Engineer: The target is the anti-sigma factor antagonist from a Planctomycetaceae bacterium.

Target sequence: MSNESRITMQNEGDVLILEIQEPRISEGLVIEALSSELEIILQDSKYKKVLLDLHQVELMSSGMLSVLVRLYRELAERNGRFALCGVRPSVQKVFQITRLDQLFRIEPDVIYGISRLNK

Starting nanobody, numbered sequentially along the chain: QVQLVESGGGLVQAGGSLRLSCAASGYTDSTFFIGWFRQAPGKEREGVAAMELFGGKALYADSVKGRFTISRDKGKNTVYLQMDSLKPEDTATYYCAAGTLPGLASAYSQWGQGTQVTVSS

Predicted starting complex, target first:
């Protein structure tokens, strides 16, 4: 219970919106906590359209990118769809360096993210 | 452990083509990508292309887009790098690797021994 809310959940239609509350995702303990919370949320296989909202995230290390790739794979395995939104310029570079901008659906905000997942 | 064996390197004239093969076996639950990297003398190893293994998505460095194509043989666990319109600056040792992220060498835990590609002008 040392960490307060790290992920806020909302549903918009059949889209699950997950807003990340951590501004700096660079430490192993933060990454592990986020990974564990995501695993618990997605144990429910009914979630097939997932939008990860990163608008509060100011810094993200490569360790967190591995968590995102695993999430992508899990949703693909259930014939679902995964998208990101709200990626700040300070974080965009890590997606570009790793070429993950070629794998992920990345949209400017929640509205565009929901639209992308519904198409 | 993932086992990786490269082949197909050689000497080719500028504008020519080569096809590299990576025979891969022993995939683990953490094997998300098979990637091709290259390293020229005096330079850092750089990611060239990667294939996401579940969905088959191909990812490329900007320097090779439109010229290189990564693909996979269904059933034989072989990943190919077709290299067309080769330039002298493509000269390097090419490595096949298995890992968790596509463009970051530190995310790759298993590497082949490398195959030399030399492009003459």
């Amino acid at each position: 219970m040392s960490n307060e809310s790290r992920i806020t959940m909302q549903n918009e239609g059949d889209v699950l919106i997950l807003e990340i509350q951590e501004p700096r995702i660079s430490e192993g303990l933060v990454i592990e906590a986020l990974s564990s919370e995501l695993e618990i949320i997605l144990q429910d296989s009914k979630y097939k359209k997932v939008l990860l909202d990163l608008h509060q995230v100011e810094l993200m290390s490569s360790g967190m990118l591995s968590v995102l790739v695993r999430l992508y794979r899990e949703l693909a395995e259930r014939n679902g769809r995964f998208a990101l939104c709200g990626v700040r310029p300070s974080v965009q570079k890590v997606f570009q360096i790793t070429r993950l901008d070629q794998l992920f659906r990345i949209e400017p905000d929640v509205i565009y993210g929901i639209s992308r997942l519904n198409k | 452990q993932v086992q990786l064996v490269e082949s197909g390197g050689g000497l080719v004239q500028a504008g020519g083509s080569l096809r590299l093969s990576c025979a891969a076996s022993g995939y683990t639950d953490s094997t998300f990508f098979i990637g091709w990297f290259r390293q020229a003398p005096g330079k850092e190893r750089e990611g060239v292309a990667a294939m996401e293994l579940f969905g088959g998505k191909a990812l490329y460095a900007d320097s090779v887009k439109g010229r290189f194509t990564i693909s996979r043989d269904k059933g034989k666990n072989t990943v190919y790098l077709q290299m067309d319109s080769l330039k002298p600056e493509d000269t390097a040792t090419y490595y096949c690797a298995a890992g968790t992220l596509p463009g970051l060498a530190s995310a790759y835990s298993q590497w082949g021994q490398g195959t030399q590609v030399t492009v003459s002008s």

Analyst: All structures and binding outcomes here are computer predictions, not measurements.

Engineer: The first trial is L101I/P102L, in the binder's CDR3. How does it fare?

Analyst: It ranks far worse, so the starting design remains the parent sequence. There, L101 rests against the target's L65, and P102 against its L100. The variant has no reliably predicted placement. Earlier side-chain branching at 101 or losing proline's rigidity could disturb the loop, but the two cannot be separated.

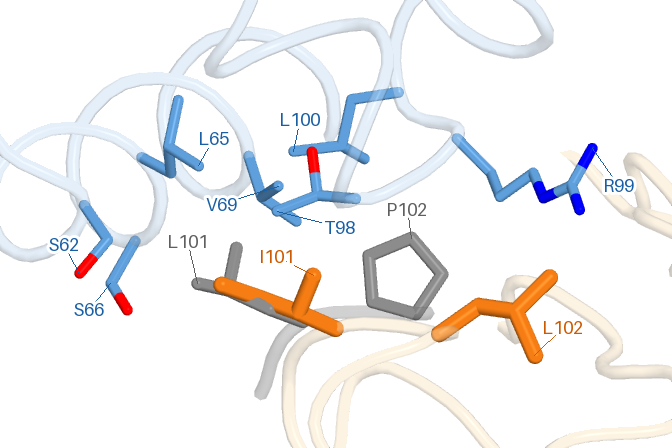
L101I/P102L near target L65 and L100, with old side chains in gray, new ones in orange and target residues in blue. Only one of the repeated predictions is pictured each time, with dashes for its possible hydrogen bonds; the discussion ignores those that don't recur across predictions.

Engineer: What about G55R/K57T in CDR2?

Analyst: This pair ranks better and is carried forward. G55 has no consistent contact, whereas arginine reaches along the target's A76 and hydrogen-bonds to its G80 backbone. Position 57 touches target L103 as either lysine or threonine. The arginine's reach is a plausible explanation, though neither substitution is tried alone.

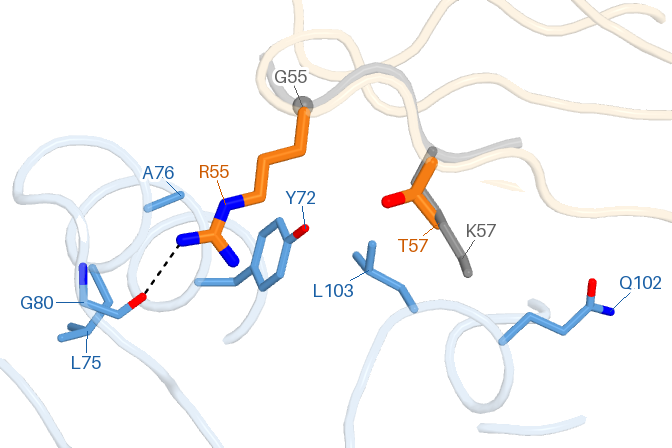
G55R/K57T with target A76, G80 and L103.

Engineer: And L59S, also in CDR2?

Analyst: It ranks lower and is dropped. L59 lies against the target's R99 and Q102, while serine keeps only Q102. The binder's Y60 also loses a backbone hydrogen bond to R99. A small polar group probably covers too little of these long side chains.

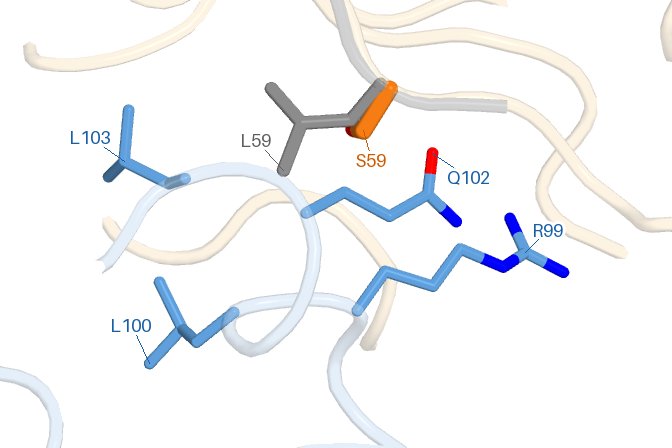
L59S beside target R99 and Q102.

Engineer: What does L59I do at the same position?

Analyst: It is expected to be a stronger binder and joins the parent sequence. Isoleucine keeps both R99 and Q102, and the binder's F33 gains contact with target L103. The Y60 bond to R99 disappears here too, so its loss alone is unlikely to explain the serine result. Nonpolar bulk of a suitable shape seems to matter more.

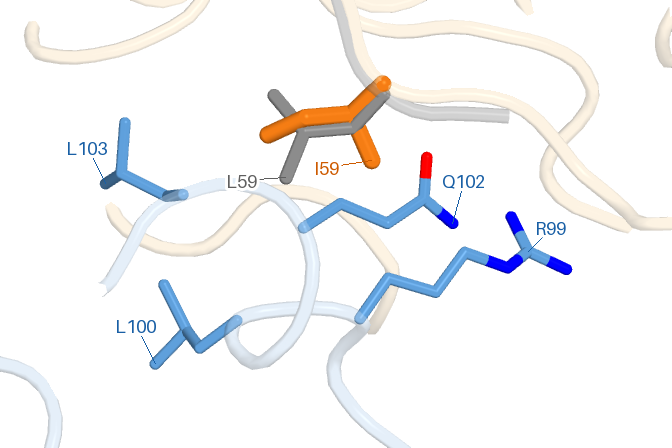
L59I with target R99, Q102 and L103.

Engineer: How does L101Y compare?

Analyst: It ranks worse, and leucine stays. Tyrosine keeps target L65 and adds T98, while the binder's T100 gains a hydrogen bond to S66. However, binder G103 loses its backbone hydrogen bond with T98, and F33 leaves target L103. The ring may shift CDR3 at a cost the new contacts cannot repay.

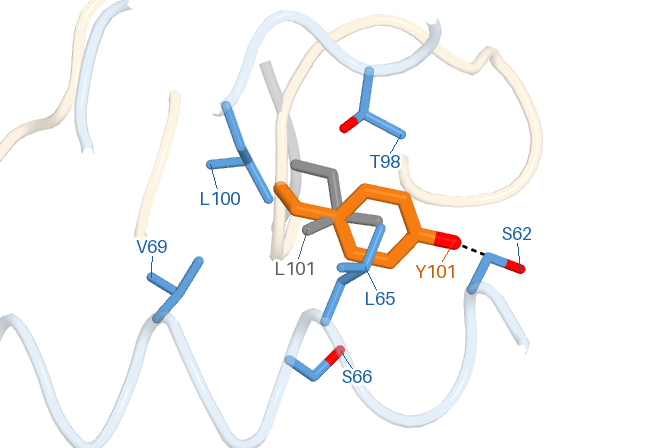
L101Y with target L65, S66 and T98.

Engineer: And L101M?

Analyst: The ranking is about the same, so the parent sequence is unchanged. Flexible, nonpolar methionine extends from the target's L65 to T98 and L100, but the binder's F33 loses V69 and L103. The gains and losses may simply cancel.

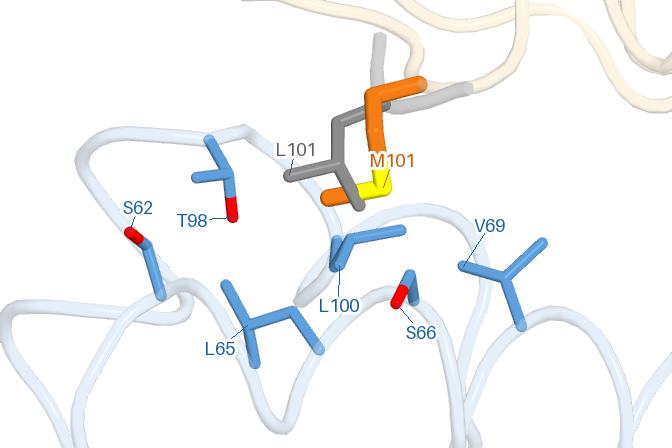
L101M among target L65, T98 and L100.

Engineer: What happens with E52K/L104R, spanning CDR2 and CDR3?

Analyst: The pair ranks far lower and is discarded. In the parent sequence, E52 sits against the target's Y72 and L103, and L104 only grazes S62 and T98. The variant's position on the target is too uncertain to give contacts. Added positive charge may suit this arginine-bearing surface poorly, but either substitution could be responsible.

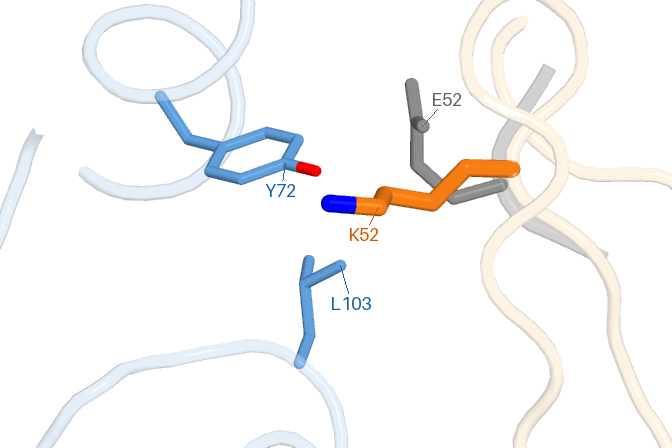
E52K laid onto the earlier design's pose, beside target Y72 and L103.

Engineer: What about G103H in CDR3?

Analyst: It is expected to be a much weaker binder, so glycine remains. G103 makes a backbone-to-backbone hydrogen bond with target T98, and histidine gives that up to lean on R99. In the binder's framework, Y60 regains its backbone bond to R99 while G47 loses its own. Having no side chain probably lets glycine bring the two backbones close.

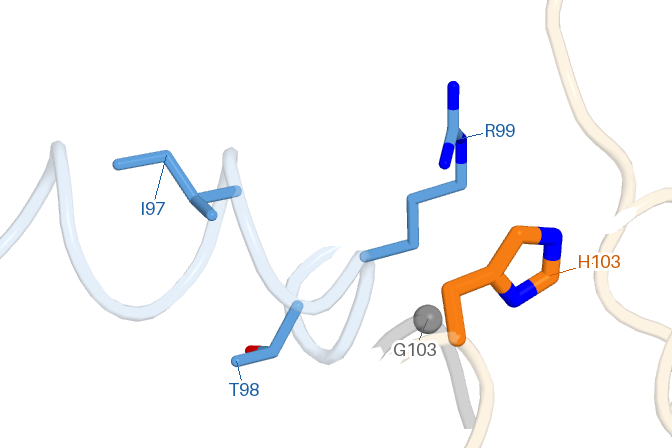
G103H with target I97, T98 and R99.

Engineer: Next is R55P/P102A. Where does it land?

Analyst: It ranks far worse and is not kept. No dependable complex is predicted. Proline cannot reproduce R55's reach to target A76 and G80, while alanine removes the ring that meets target L100. Stiffening CDR2, loosening CDR3 or both could be the cause.

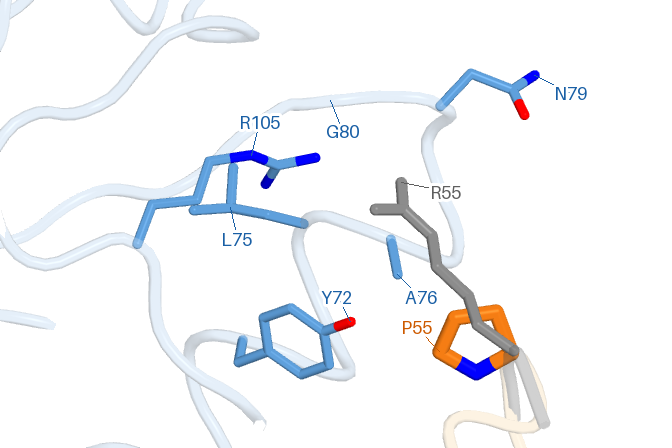
R55P near target Y72, A76 and G80.

Engineer: How does G103V do?

Analyst: Valine ranks lower, leaving the parent sequence as it is. It touches the target's T98 and R99, and binder D62 gains a salt bridge to R99. Yet the backbone bond with T98 goes, as does the one from G47 to R99. Histidine loses the same bonds, which suggests that side-chain contacts are a poor replacement for them.

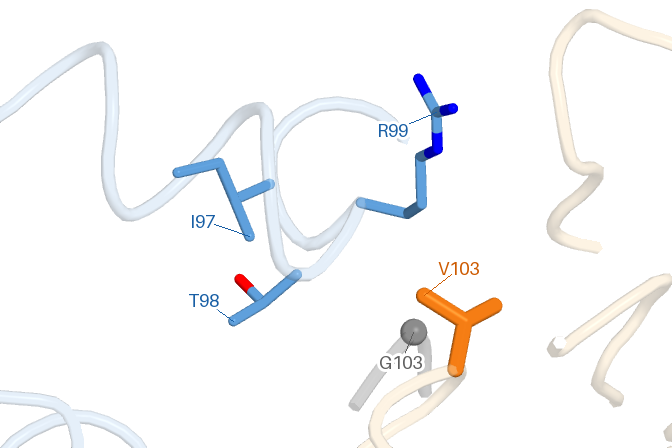
G103V beside target T98 and R99.

Engineer: And F54I/L101N, in CDR2 and CDR3?

Analyst: This variant ranks worse and is set aside. Isoleucine meets the same target residues as F54, namely R73, A76 and E77. Asparagine trades the nonpolar contact with L65 for a hydrogen bond to S66. That trade is a plausible cost, although a contribution from F54I cannot be excluded.

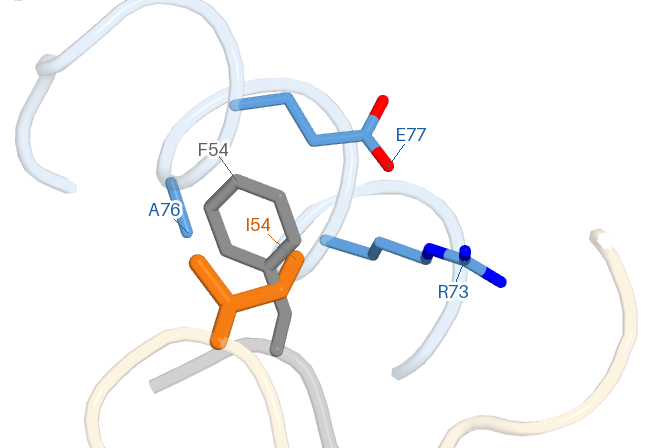
F54I against target R73, A76 and E77.

Engineer: What does P102D do alone?

Analyst: It ranks far lower, so proline stays. The proline ring rests on target L100, whereas the aspartate variant cannot be placed with confidence. Putting a charge beside leucine while freeing the backbone probably undermines both the packing and the loop's shape.

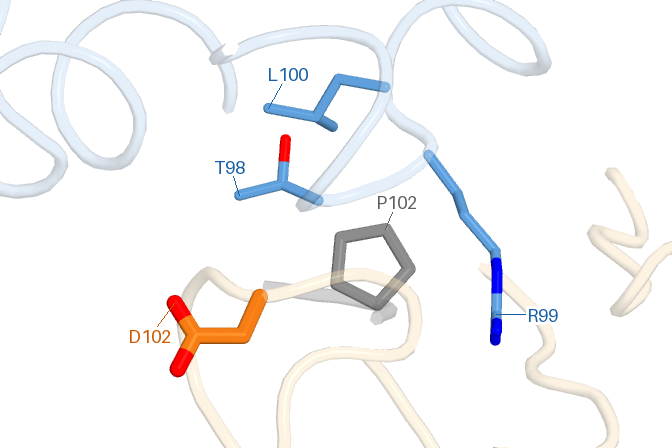
P102D laid onto the earlier design's pose, near target T98, R99 and L100.

Engineer: What about D29F in CDR1?

Analyst: A weaker binder is expected, and D29 is retained. Its backbone hydrogen-bonds to target R73, while phenylalanine makes no lasting contact. Since the bond comes from the backbone, the effect may be indirect, with aspartate supporting the loop's shape or favoring the nearby positive charge.

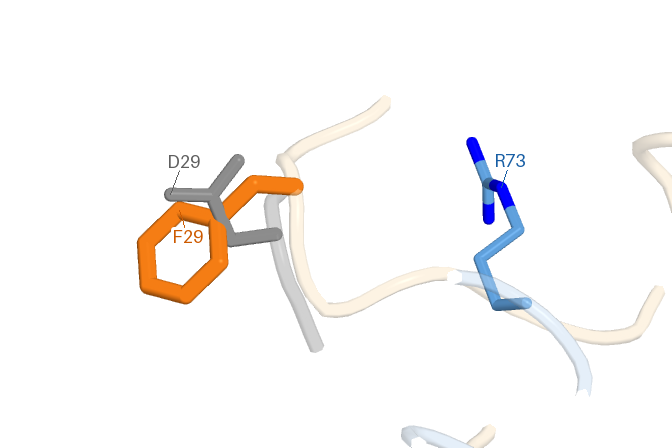
D29F near target R73.

Engineer: How do E52D/F54S fare together in CDR2?

Analyst: They rank higher, and both enter the parent sequence. The shorter aspartate keeps the target's Y72 and L103 and adds a hydrogen bond to Y72. Serine gives up phenylalanine's packing along R73, A76 and E77, only brushing that helix, while binder R55 gains contact with Y72. Smaller side chains may let the loop settle around the tyrosine, though the credit belongs to the pair.

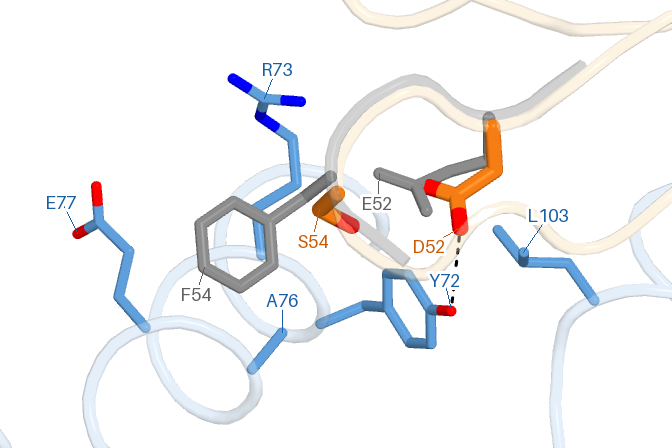
E52D/F54S with target Y72, R73, A76 and L103.

Engineer: And P102Y/G103N in CDR3?

Analyst: That combination ranks far worse and goes no further. It replaces both the proline against target L100 and the glycine bonded to T98, and no trustworthy binding geometry emerges. This fits the earlier single substitutions, which suggest the turn tolerates little change.

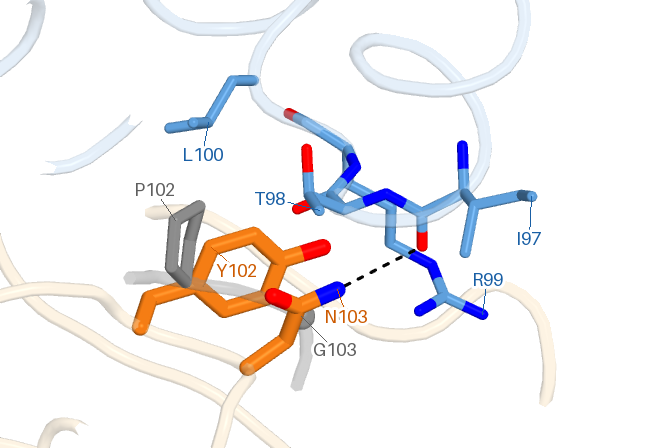
P102Y/G103N near target T98, R99 and L100.

Engineer: What does F32W do in CDR1?

Analyst: It ranks better and is adopted. F32 lies across the target's V69, R70 and R73. Tryptophan keeps these and extends to S66. Its broader ring probably covers more of the helix, and aromatic faces generally pair well with both valine and arginine.

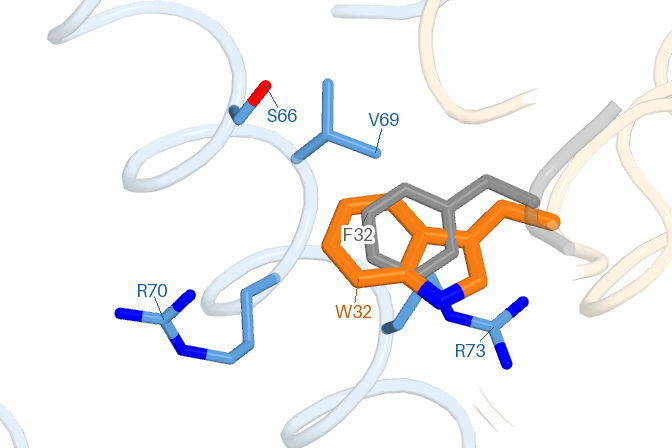
F32W against target S66, V69, R70 and R73.

Engineer: What happens with S54F/R55G?

Analyst: It ranks far lower, so S54 and R55 stay. Both positions return to their starting residues. Phenylalanine now packs only against target E77, where serine lightly touches Y72, R73 and A76. Glycine just skims Y72, losing arginine's packing on Y72 and A76 and its bond to G80. This supports a role for R55, but the restored ring may also fit poorly beside D52.

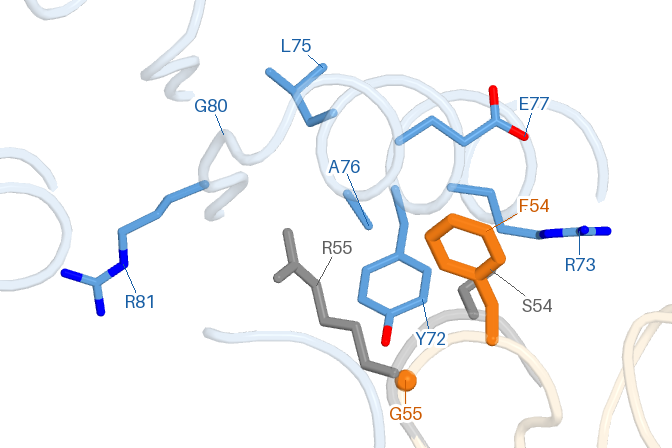
S54F/R55G with target Y72, A76, E77 and G80.

Engineer: Which design comes out best overall?

Analyst: The one carrying F32W/E52D/F54S/G55R/K57T/L59I. It ranks far better than the start, and its interface is confidently predicted.

Final sequence: QVQLVESGGGLVQAGGSLRLSCAASGYTDSTWFIGWFRQAPGKEREGVAAMDLSRGTAIYADSVKGRFTISRDKGKNTVYLQMDSLKPEDTATYYCAAGTLPGLASAYSQWGQGTQVTVSS

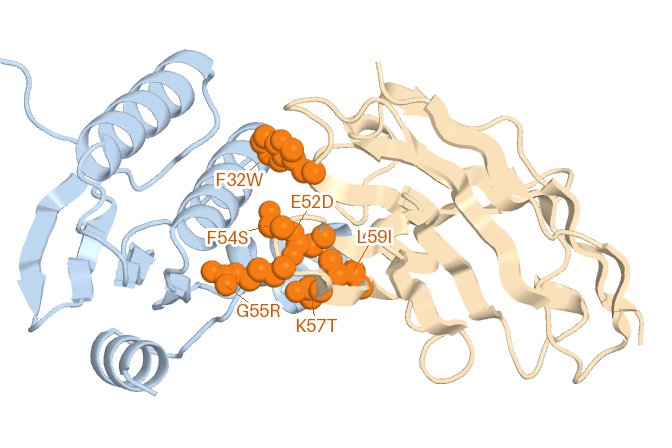
The final complex, with the target in pale blue, the binder in pale orange and side chains that differ from the start as orange spheres.

Engineer: What does this target want from a binder?

Analyst: The predictions favor a broad aromatic at binder position 32, covering the target's helix from S66 to R73, with F33 against V69 and L103. In CDR2 they favor a short hydrogen-bonding acid at 52 for target Y72, together with a small residue at 54. They also favor a long arginine at 55 reaching the G80 backbone, with T57 beside L103. Those preferences come from paired substitutions. At 59, nonpolar isoleucine suits target R99, Q102 and L103, flanked by framework backbone bonds from G47 to R99 and Y60 to Q102.

In CDR3, the predictions favor leucine or methionine at 101 against target L65, proline at 102 against L100, and glycine at 103 for the backbone bond with T98. They argue against replacing that proline or glycine, and against tyrosine at 101, serine at 59, phenylalanine at 29 and the positively charged E52K/L104R pair. New contacts tend not to pay when they displace the backbone bond with T98.